# Mutating a helical minibinder against a HotDog ACOT-type domain

Target, a bacterial HotDog ACOT-type domain-containing protein: MKTKTIADSAATLSGVMMPIDANHYGSVHGGTILKLVDEAAYVAATKHARKNVVVASMDHIEFKHPVNVGDLLTLKASIYHVGRTSMDVEVEIETEKIKQGKILKVGSSYLTMVALDELGKPTRVPRLILKTKEEIAKSKDIRQKRQRRIAHFSVS

Starting binder, 63 residues: SREEELYRESKEAHNEFKRLFREIFYERGMSFKELKKDPELLSEYYSAKSRFYKARSEYENEI

Computed backbone of the complex, before any changes:
């Protein structure tokens, strides 16, 4: 199995939020954002594994800013750690108030994705190369924070 | 509060889904093909997954 860098699988999804995505007051449904987060992580994990992938866990998102109809929502997914069959993905969420050109960090979501073989059994994924001190430090920080939140759950 | 109740349900649903995922695919070592042959467990798996996504969406809609 070949090794891969973060850049080999990083994925960005963007879309303008439409009325169908939102409630009566123009606030985008959390379910819409969750679906896009899931899709962004799916793309990054699939690019890394080149196999079927499924969500094993998704940490709670703390939204720092509302997302409204007319905003450009951007989701940036990158893998920061891999196990034997699993890939840990960070999805950074931004909203842009397009008329003002104002970009706000909405939050981040942290997922664990698992690669599956043709029978749907967990299967081995490529190793991840972290190329810079910044990448290594970020991976370590996220992993430590998540470890406290998932102490009673792990997959390899 | 309602926010606190939704947060707790979201966490419980997430923990239940994670526990069931781990049990099926790692502790018991099942494949999806094997899971499909056990309708009761398959239903439990998809119910837990659905509950997790629904609870998360409801909490995030409230805040």
């Amino acid at each position: 199995m070949k090794t891969k860098t973060i850049a080999d699988s990083a994925a960005t999804l963007s879309g303008v939020m439409m009325p169908i995505d939102a409630n009566h007051y123009g606030s985008v449904h959390g379910g819409t954002i969750l679906k896009l987060v899931d899709e962004a992580a799916y793309v990054a994990a699939t690019k890394h594994a080149r196999k079927n992938v499924v969500v094993a866990s998704m940490d709670h998102i703390e939204f720092k800013h509302p997302v409204n109809v007319g905003d450009l929502l951007t989701l940036k997914a990158s893998i920061y750690h891999v196990g034997r069959t699993s890939m840990d993905v960070e999805v950074e969420i931004e909203t842009e108030k397009i008329k003002q050109g104002k970009i706000l960090k909405v939050g981040s979501s942290y997922l664990t994705m698992v690669a599956l073989d043709e029978l749907g059994k967990p299967t081995r994924v490529p190793r991840l190369i972290l190329k810079t001190k910044e990448e290594i430090a970020k991976s370590k920080d996220i992993r430590q924070k998540r470890q406290r939140r998932i102490a009673h759950f792990s997959v390899s | 509060s309602r926010e606190e109740e939704l947060y707790r349900e979201s966490k419980e649903a997430h923990n239940e889904f994670k526990r069931l995922f781990r049990e099926i695919f790692y502790e018991r070592g099942m494949s999806f093909k094997e899971l499909k042959k056990d309708p009761e467990l398959l239903s439990e798996y998809y119910s837990a997954k659905s509950r997790f996504y629904k609870a998360r969406s409801e909490y995030e809609n409230e805040i």

The site centred on the target's Val54–Met58 strand. At one end lay the Asp59–Phe63 loop and a helix bearing Gly30, Leu34 and Asp38; at the other, Val114, Leu116 and the Leu119–Pro122 loop. Binder helix 1 ran along the strand, helix 2 met the Leu119 loop, and helix 3 covered the Gly30 end.

All structures and binding outcomes here were computed, not measured. Each step mutated the working design, meaning the best binder up to that point.

## 1. Phe17→Leu

With Phe17→Leu swapped in, the binder ended up far weaker in predicted binding. Phe17, in helix 1, had rested on target Ala56, and the mutant could not be placed reliably. Leucine may have been too short to reach so small a partner.

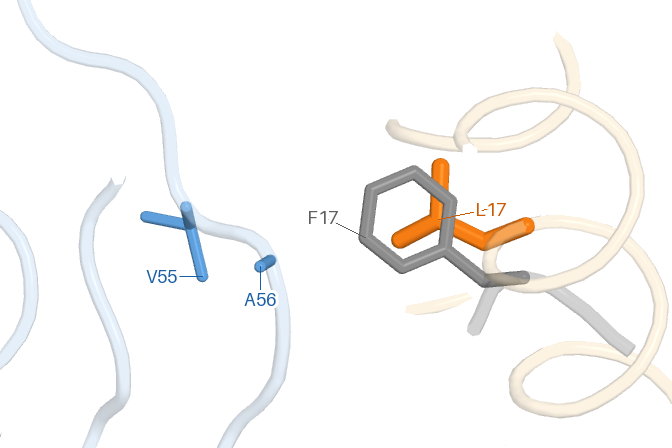
Phe17→Leu, with the old side chain in gray, the new one in orange, and target Val55 and Ala56 in blue. Throughout, dashed lines are the polar contacts of just the one model drawn; the discussion ignores those that don't recur across predictions.

## 2. His14→Leu

The His14→Leu variant was predicted to bind much less tightly than the working design. His14, in helix 1, had lain against target Ser57 and Met58 and hydrogen-bonded to the Met58 backbone. Leucine's side chain cannot make that bond, which may explain why no convincing complex emerged.

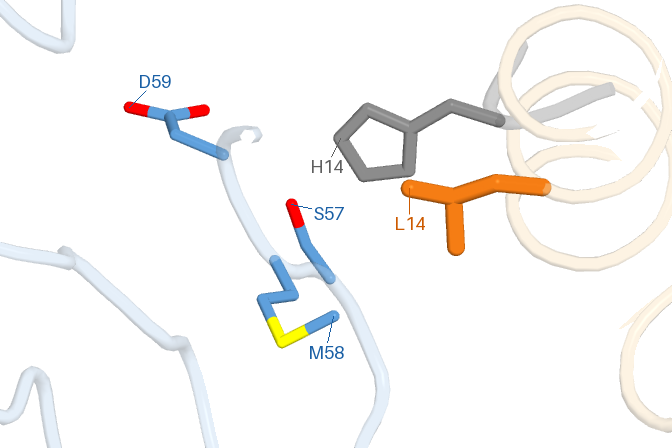
His14→Leu beside target Ser57, Met58 and Asp59.

## 3. Arg19→Leu/Asn61→Gln

Arg19→Leu/Asn61→Gln rendered the binder far less potent in modelled binding, with its placement uncertain. Arg19, in helix 1, had no lasting target contact, whereas Asn61, in helix 3, had hydrogen-bonded to the backbone of target Gly30. The longer glutamine may have misplaced its amide, but either mutation could have been responsible.

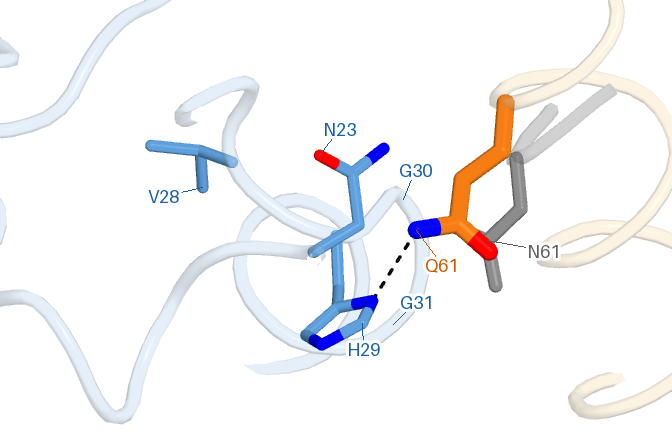
Asn61→Gln near target His29, Gly30 and Gly31.

## 4. Phe21→Val/Glu60→Met

Phe21→Val/Glu60→Met on the binder: predicted binding went sharply down against the working design. Phe21, in helix 1, had covered target Val54, Ala56 and Val114, while Glu60, in helix 3, had touched Gly30, Ile61 and Phe63. No dependable complex was found. Valine plausibly underfilled the hydrophobic patch, though the mutations were not separated.

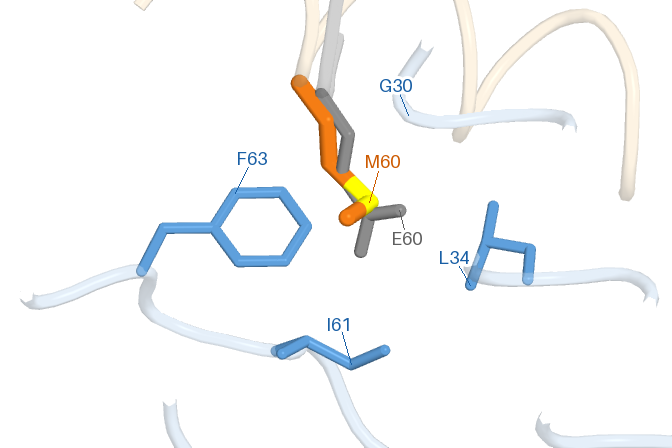
Glu60→Met among target Gly30, Leu34, Ile61 and Phe63.

## 5. Arg56→Glu

Binding was next computed for Arg56→Glu, and the result was a large loss. Arg56, in helix 3, had lain against target Leu34 and His60 and hydrogen-bonded to the backbones of Met58 and Asp59. Glutamate is shorter and cannot donate to backbone carbonyls, a likely reason the variant lacked a clear binding mode.

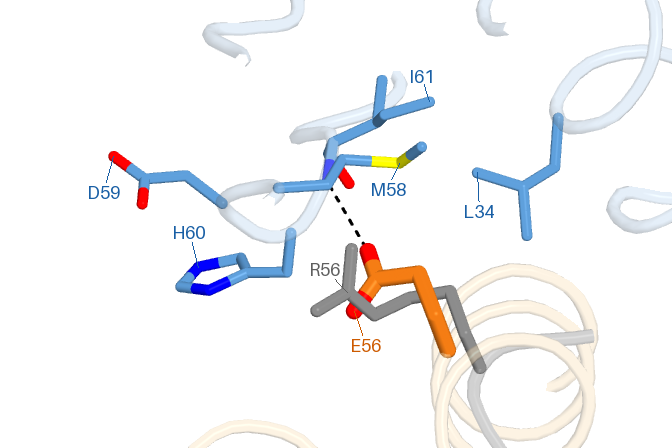
Arg56→Glu facing target Leu34, Met58, Asp59 and His60.

## 6. Arg22→Asp/Glu60→Tyr

Swapping in Arg22→Asp/Glu60→Tyr gave a stronger predicted binder, which replaced the start as the working design. Tyr60 kept glutamate's contacts with target Gly30, Ile61 and Phe63, added Leu34 and His60, and hydrogen-bonded to the Ile61 backbone. Asp22, in helix 1, gave up arginine's contact with target Phe153. Tyrosine's ring and hydroxyl seemed the likelier source of the gain, but neither mutation was tried alone.

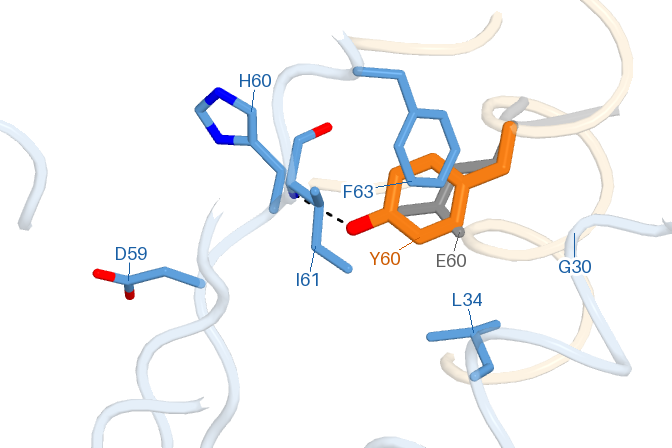
Glu60→Tyr among target Gly30, Leu34, His60, Ile61 and Phe63.

## 7. Glu62→Ala

The complex with the Glu62→Ala variant was modelled as tighter than that of the working design, and the mutation was kept. Neither residue at this helix 3 position steadily touched the target. Elsewhere, binder Lys11 gained target Phe153, while binder Phe52 and Tyr60 eased away from Met58 and Leu34, respectively. These contacts did not explain the gain; alanine's preference for helices may have contributed.

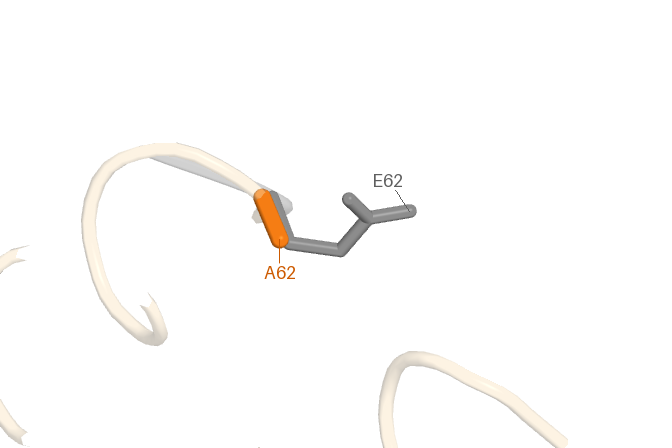
Glu62→Ala, with no target residue near enough to draw.

## 8. Phe21→Leu/Ile63→Leu

Phe21→Leu/Ile63→Leu left the binder with far lower predicted affinity and no trustworthy placement. Phe21 had occupied the target's Val54/Ala56/Val114 patch, and the binder's terminal Ile63 had touched target Phe63. Both replacements stayed hydrophobic, suggesting that shape mattered at one or both positions.

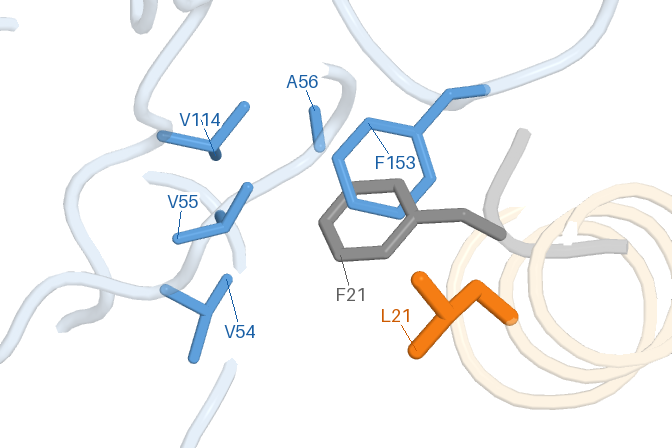
Phe21→Leu over target Val54, Ala56 and Val114.

## 9. Phe17→Ala/Tyr53→Ser

Phe17→Ala/Tyr53→Ser on the binder: computed binding fell steeply, and the bound arrangement became uncertain. Phe17 had covered target Ala56, while Tyr53, in helix 3, had contacted Leu34, Asp38 and Met58 and hydrogen-bonded to Asp38. Removing both rings probably hollowed out the interface. Since replacing Phe17 alone had already been costly, Tyr53's share remained unknown.

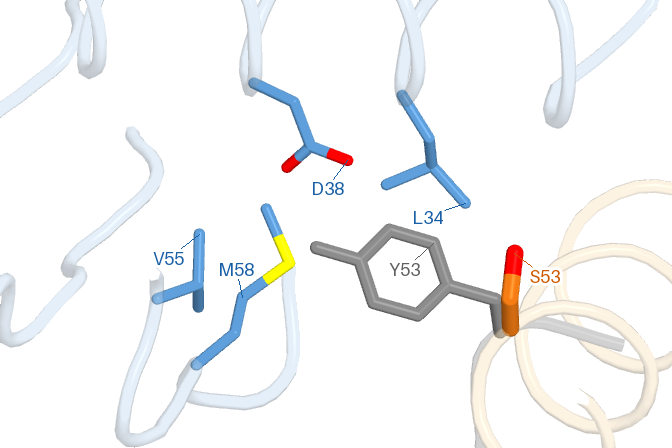
Tyr53→Ser opposite target Leu34, Asp38, Val55 and Met58.

## 10. Ser10→Lys

When Ser10→Lys was examined, the prediction was a large loss of binding relative to the working design. Ser10, in helix 1, had made no persistent target contact, and the mutant gave no reliable complex. Contacts offered no explanation, although a long, charged side chain may not have fitted near target His60.

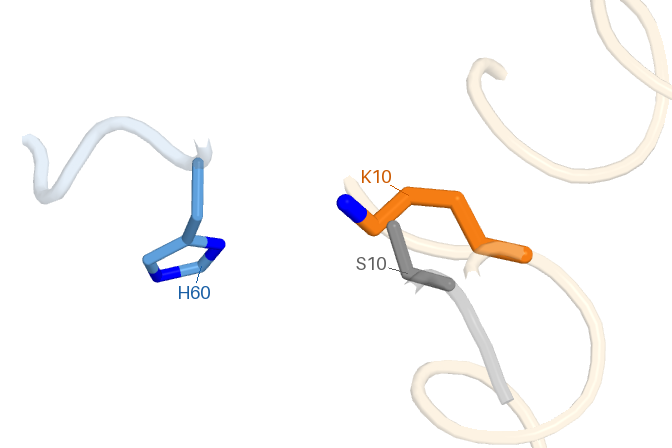
Ser10→Lys near target His60.

## 11. Asn15→Asp/Phe52→Met

With Asn15→Asp/Phe52→Met swapped in, predicted binding ended up weaker. Asn15, in helix 1, had contacted target Phe153, and Phe52, in helix 3, had grazed Met58; neither replacement held a steady contact. Binder Tyr53 lost target Leu34, and Tyr60 traded its packing and hydrogen bond at Ile61 for contacts with His29 and Ile33. The pair may have disturbed how helix 3 sat.

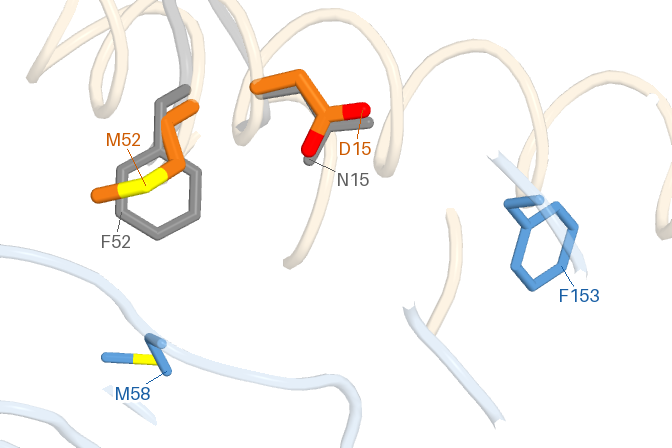
Asn15→Asp/Phe52→Met with target Met58 and Phe153.

## 12. Phe32→Met

The Phe32→Met variant was expected to bind less tightly than the working design. At this helix 2 position, methionine preserved the packing and backbone hydrogen bond with target Gly120 but lost Leu116. A broad, rigid ring apparently covered that leucine better than a flexible chain did.

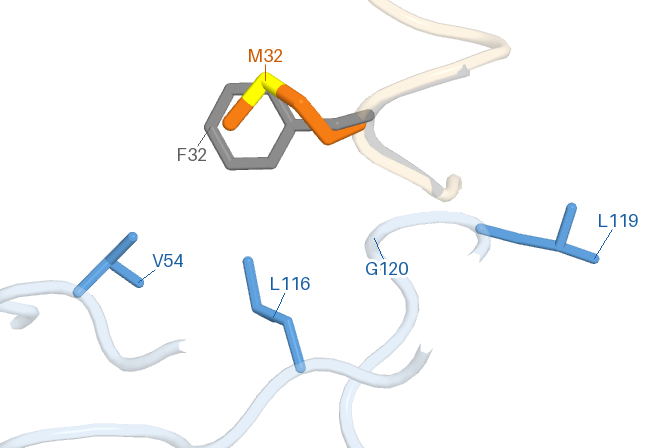
Phe32→Met beside target Val54, Leu116, Leu119 and Gly120.

## 13. Phe52→Tyr

Phe52→Tyr rendered the binder much less potent in predicted binding. Phe52 had only brushed target Met58, yet adding a hydroxyl left no credible complex. So light a contact hardly explained this; the polar group may have upset packing within the binder.

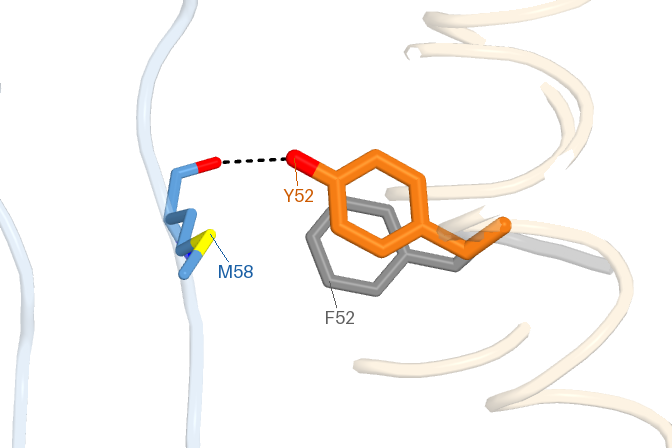
Phe52→Tyr next to target Met58.

## 14. Phe52→Met

Phe52→Met alone on the binder: modelled binding went far down against the working design. Methionine did pack against target Met58, but binder Phe32 lost Leu116 and Tyr53 lost Leu34, suggesting that Phe52 helped position other interface residues. The loss exceeded that in step 11, so Asn15→Asp may have softened it there.

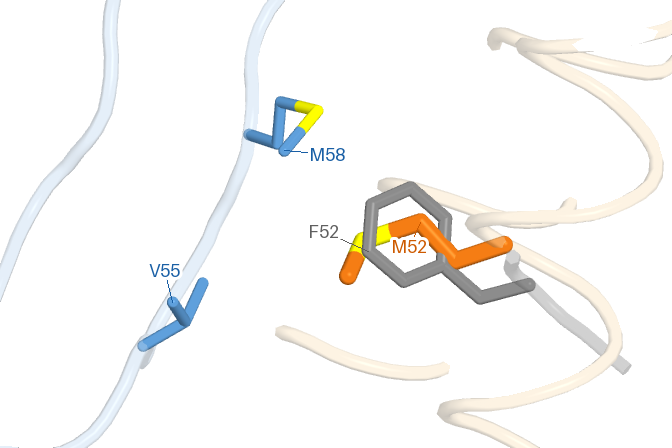
Phe52→Met next to target Val55 and Met58.

## 15. Lys33→Val

Binding was computed for Lys33→Val, and the result was rough parity with the working design, which kept Lys33. Both residues, in helix 2, touched target Leu119 and made a backbone-to-backbone hydrogen bond with it. Such a bond needs no particular side chain, which probably explained the tolerance.

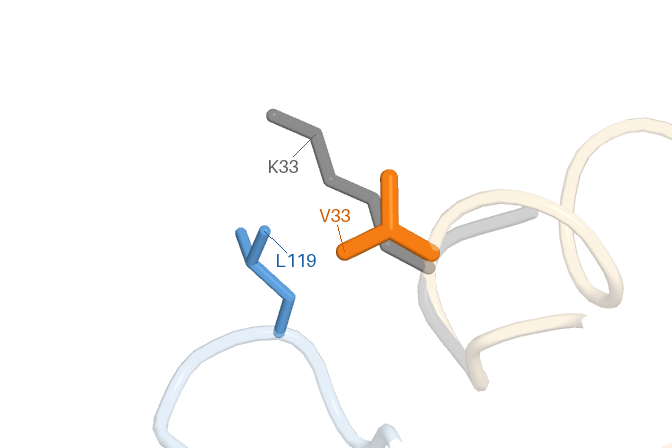
Lys33→Val against target Leu119.

## 16. Lys18→Val

Swapping in Lys18→Val produced a stronger predicted binder, which became the working design. Valine, in helix 1, rested on target Ser57 as lysine had, so no new contact accounted for the gain. A compact, uncharged side chain may have been less costly to bury against the strand.

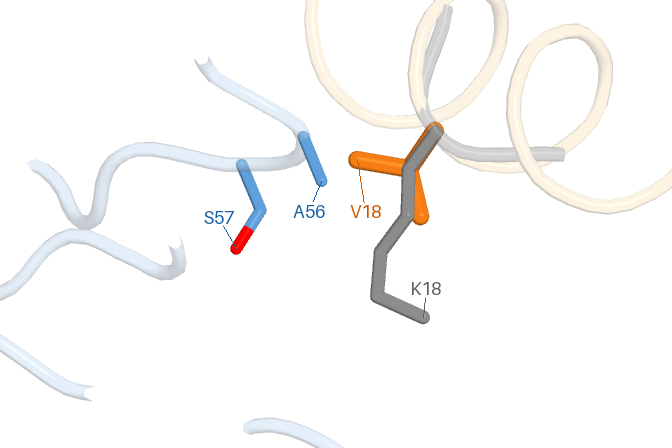
Lys18→Val over target Ala56 and Ser57.

## 17. Tyr60→Ala

The Tyr60→Ala complex was predicted to be far looser than that of the working design. Alanine touched target Gly30 and Leu34 but lost Ile61, Phe63 and the hydrogen bond to the Ile61 backbone. The binder shifted, with His14 losing its packing against target Met58 and Tyr53 losing Asp38 altogether. Tyr60 thus appeared to anchor the wider interface.

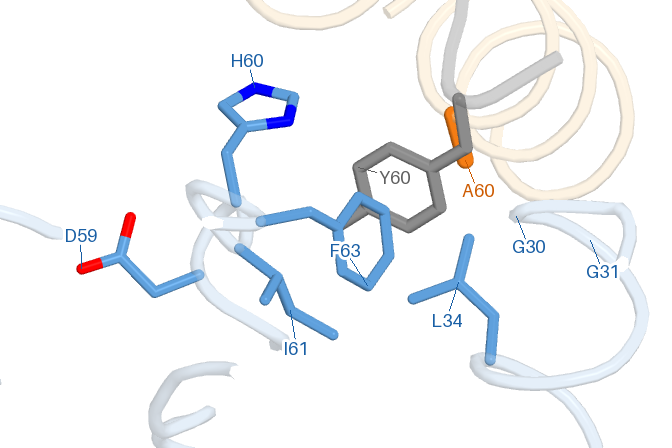
Tyr60→Ala among target Gly30, Leu34, Ile61 and Phe63.

## 18. Tyr60→Trp

Tyr60→Trp made the binder less potent in computed binding, so tyrosine stayed. Tryptophan retained target Gly30, Ile61 and Phe63 and added Leu34, but lacked the hydrogen bond to Ile61. Binder His14 gained a hydrogen bond to target Ser57 and contact with Arg149, and binder Arg19 reached Phe153, without making up the difference. A ring seemed to supply much of what alanine lacked, with tyrosine's hydroxyl or size completing the fit.

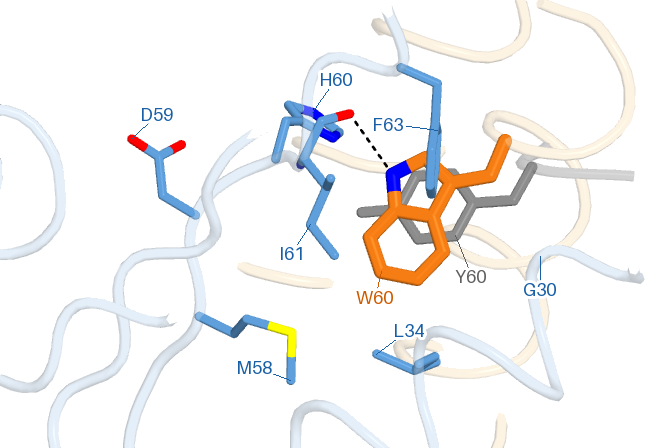
Tyr60→Trp among target Gly30, Leu34, Ile61 and Phe63.

## The final design

The best design came from step 16 and carried Lys18→Val/Arg22→Asp/Glu60→Tyr/Glu62→Ala. It was predicted to bind far better than the start, with a confidently modelled interface.

Final sequence: SREEELYRESKEAHNEFVRLFDEIFYERGMSFKELKKDPELLSEYYSAKSRFYKARSEYYNAI

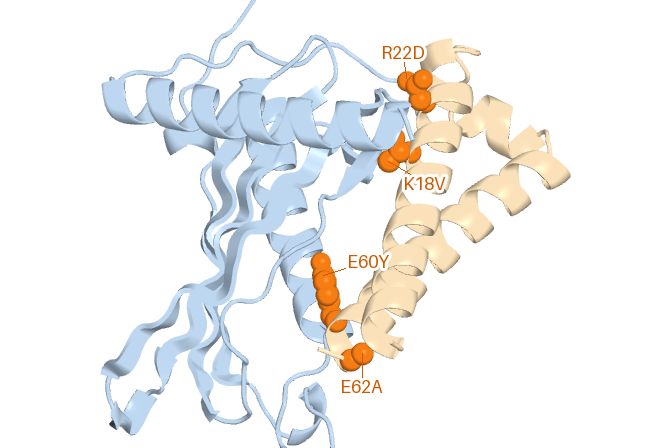
The whole final complex, with the target pale blue, the binder pale orange, and side chains that differ from the start as orange spheres.

## What this target wants from a binder

The predictions favored aromatic rings over the target's hydrophobic surface: binder Phe17 on Ala56, Phe32 on Leu116, and Tyr60 on Gly30, Ile61 and Phe63. Phe21 on the Val54/Ala56/Val114 patch and Tyr53 at Asp38 fitted this pattern, though both were changed only in double mutants.

They also favored side chains able to hydrogen-bond to exposed target backbone: binder His14 to Met58, Arg56 to Met58 and Asp59, Tyr60 to Ile61, and possibly Asn61 to Gly30. Small, uncharged residues were preferred over the original charged ones at binder positions 18 and 62, while position 33 accepted lysine or valine.

The predictions argued against shrinking the interface rings, enlarging Tyr60, or removing the hydrogen-bond donors at positions 14 and 56. Sparse target contact did not make a position free to change: binder Ser10 did not tolerate lysine, and Phe52 tolerated neither tyrosine nor methionine.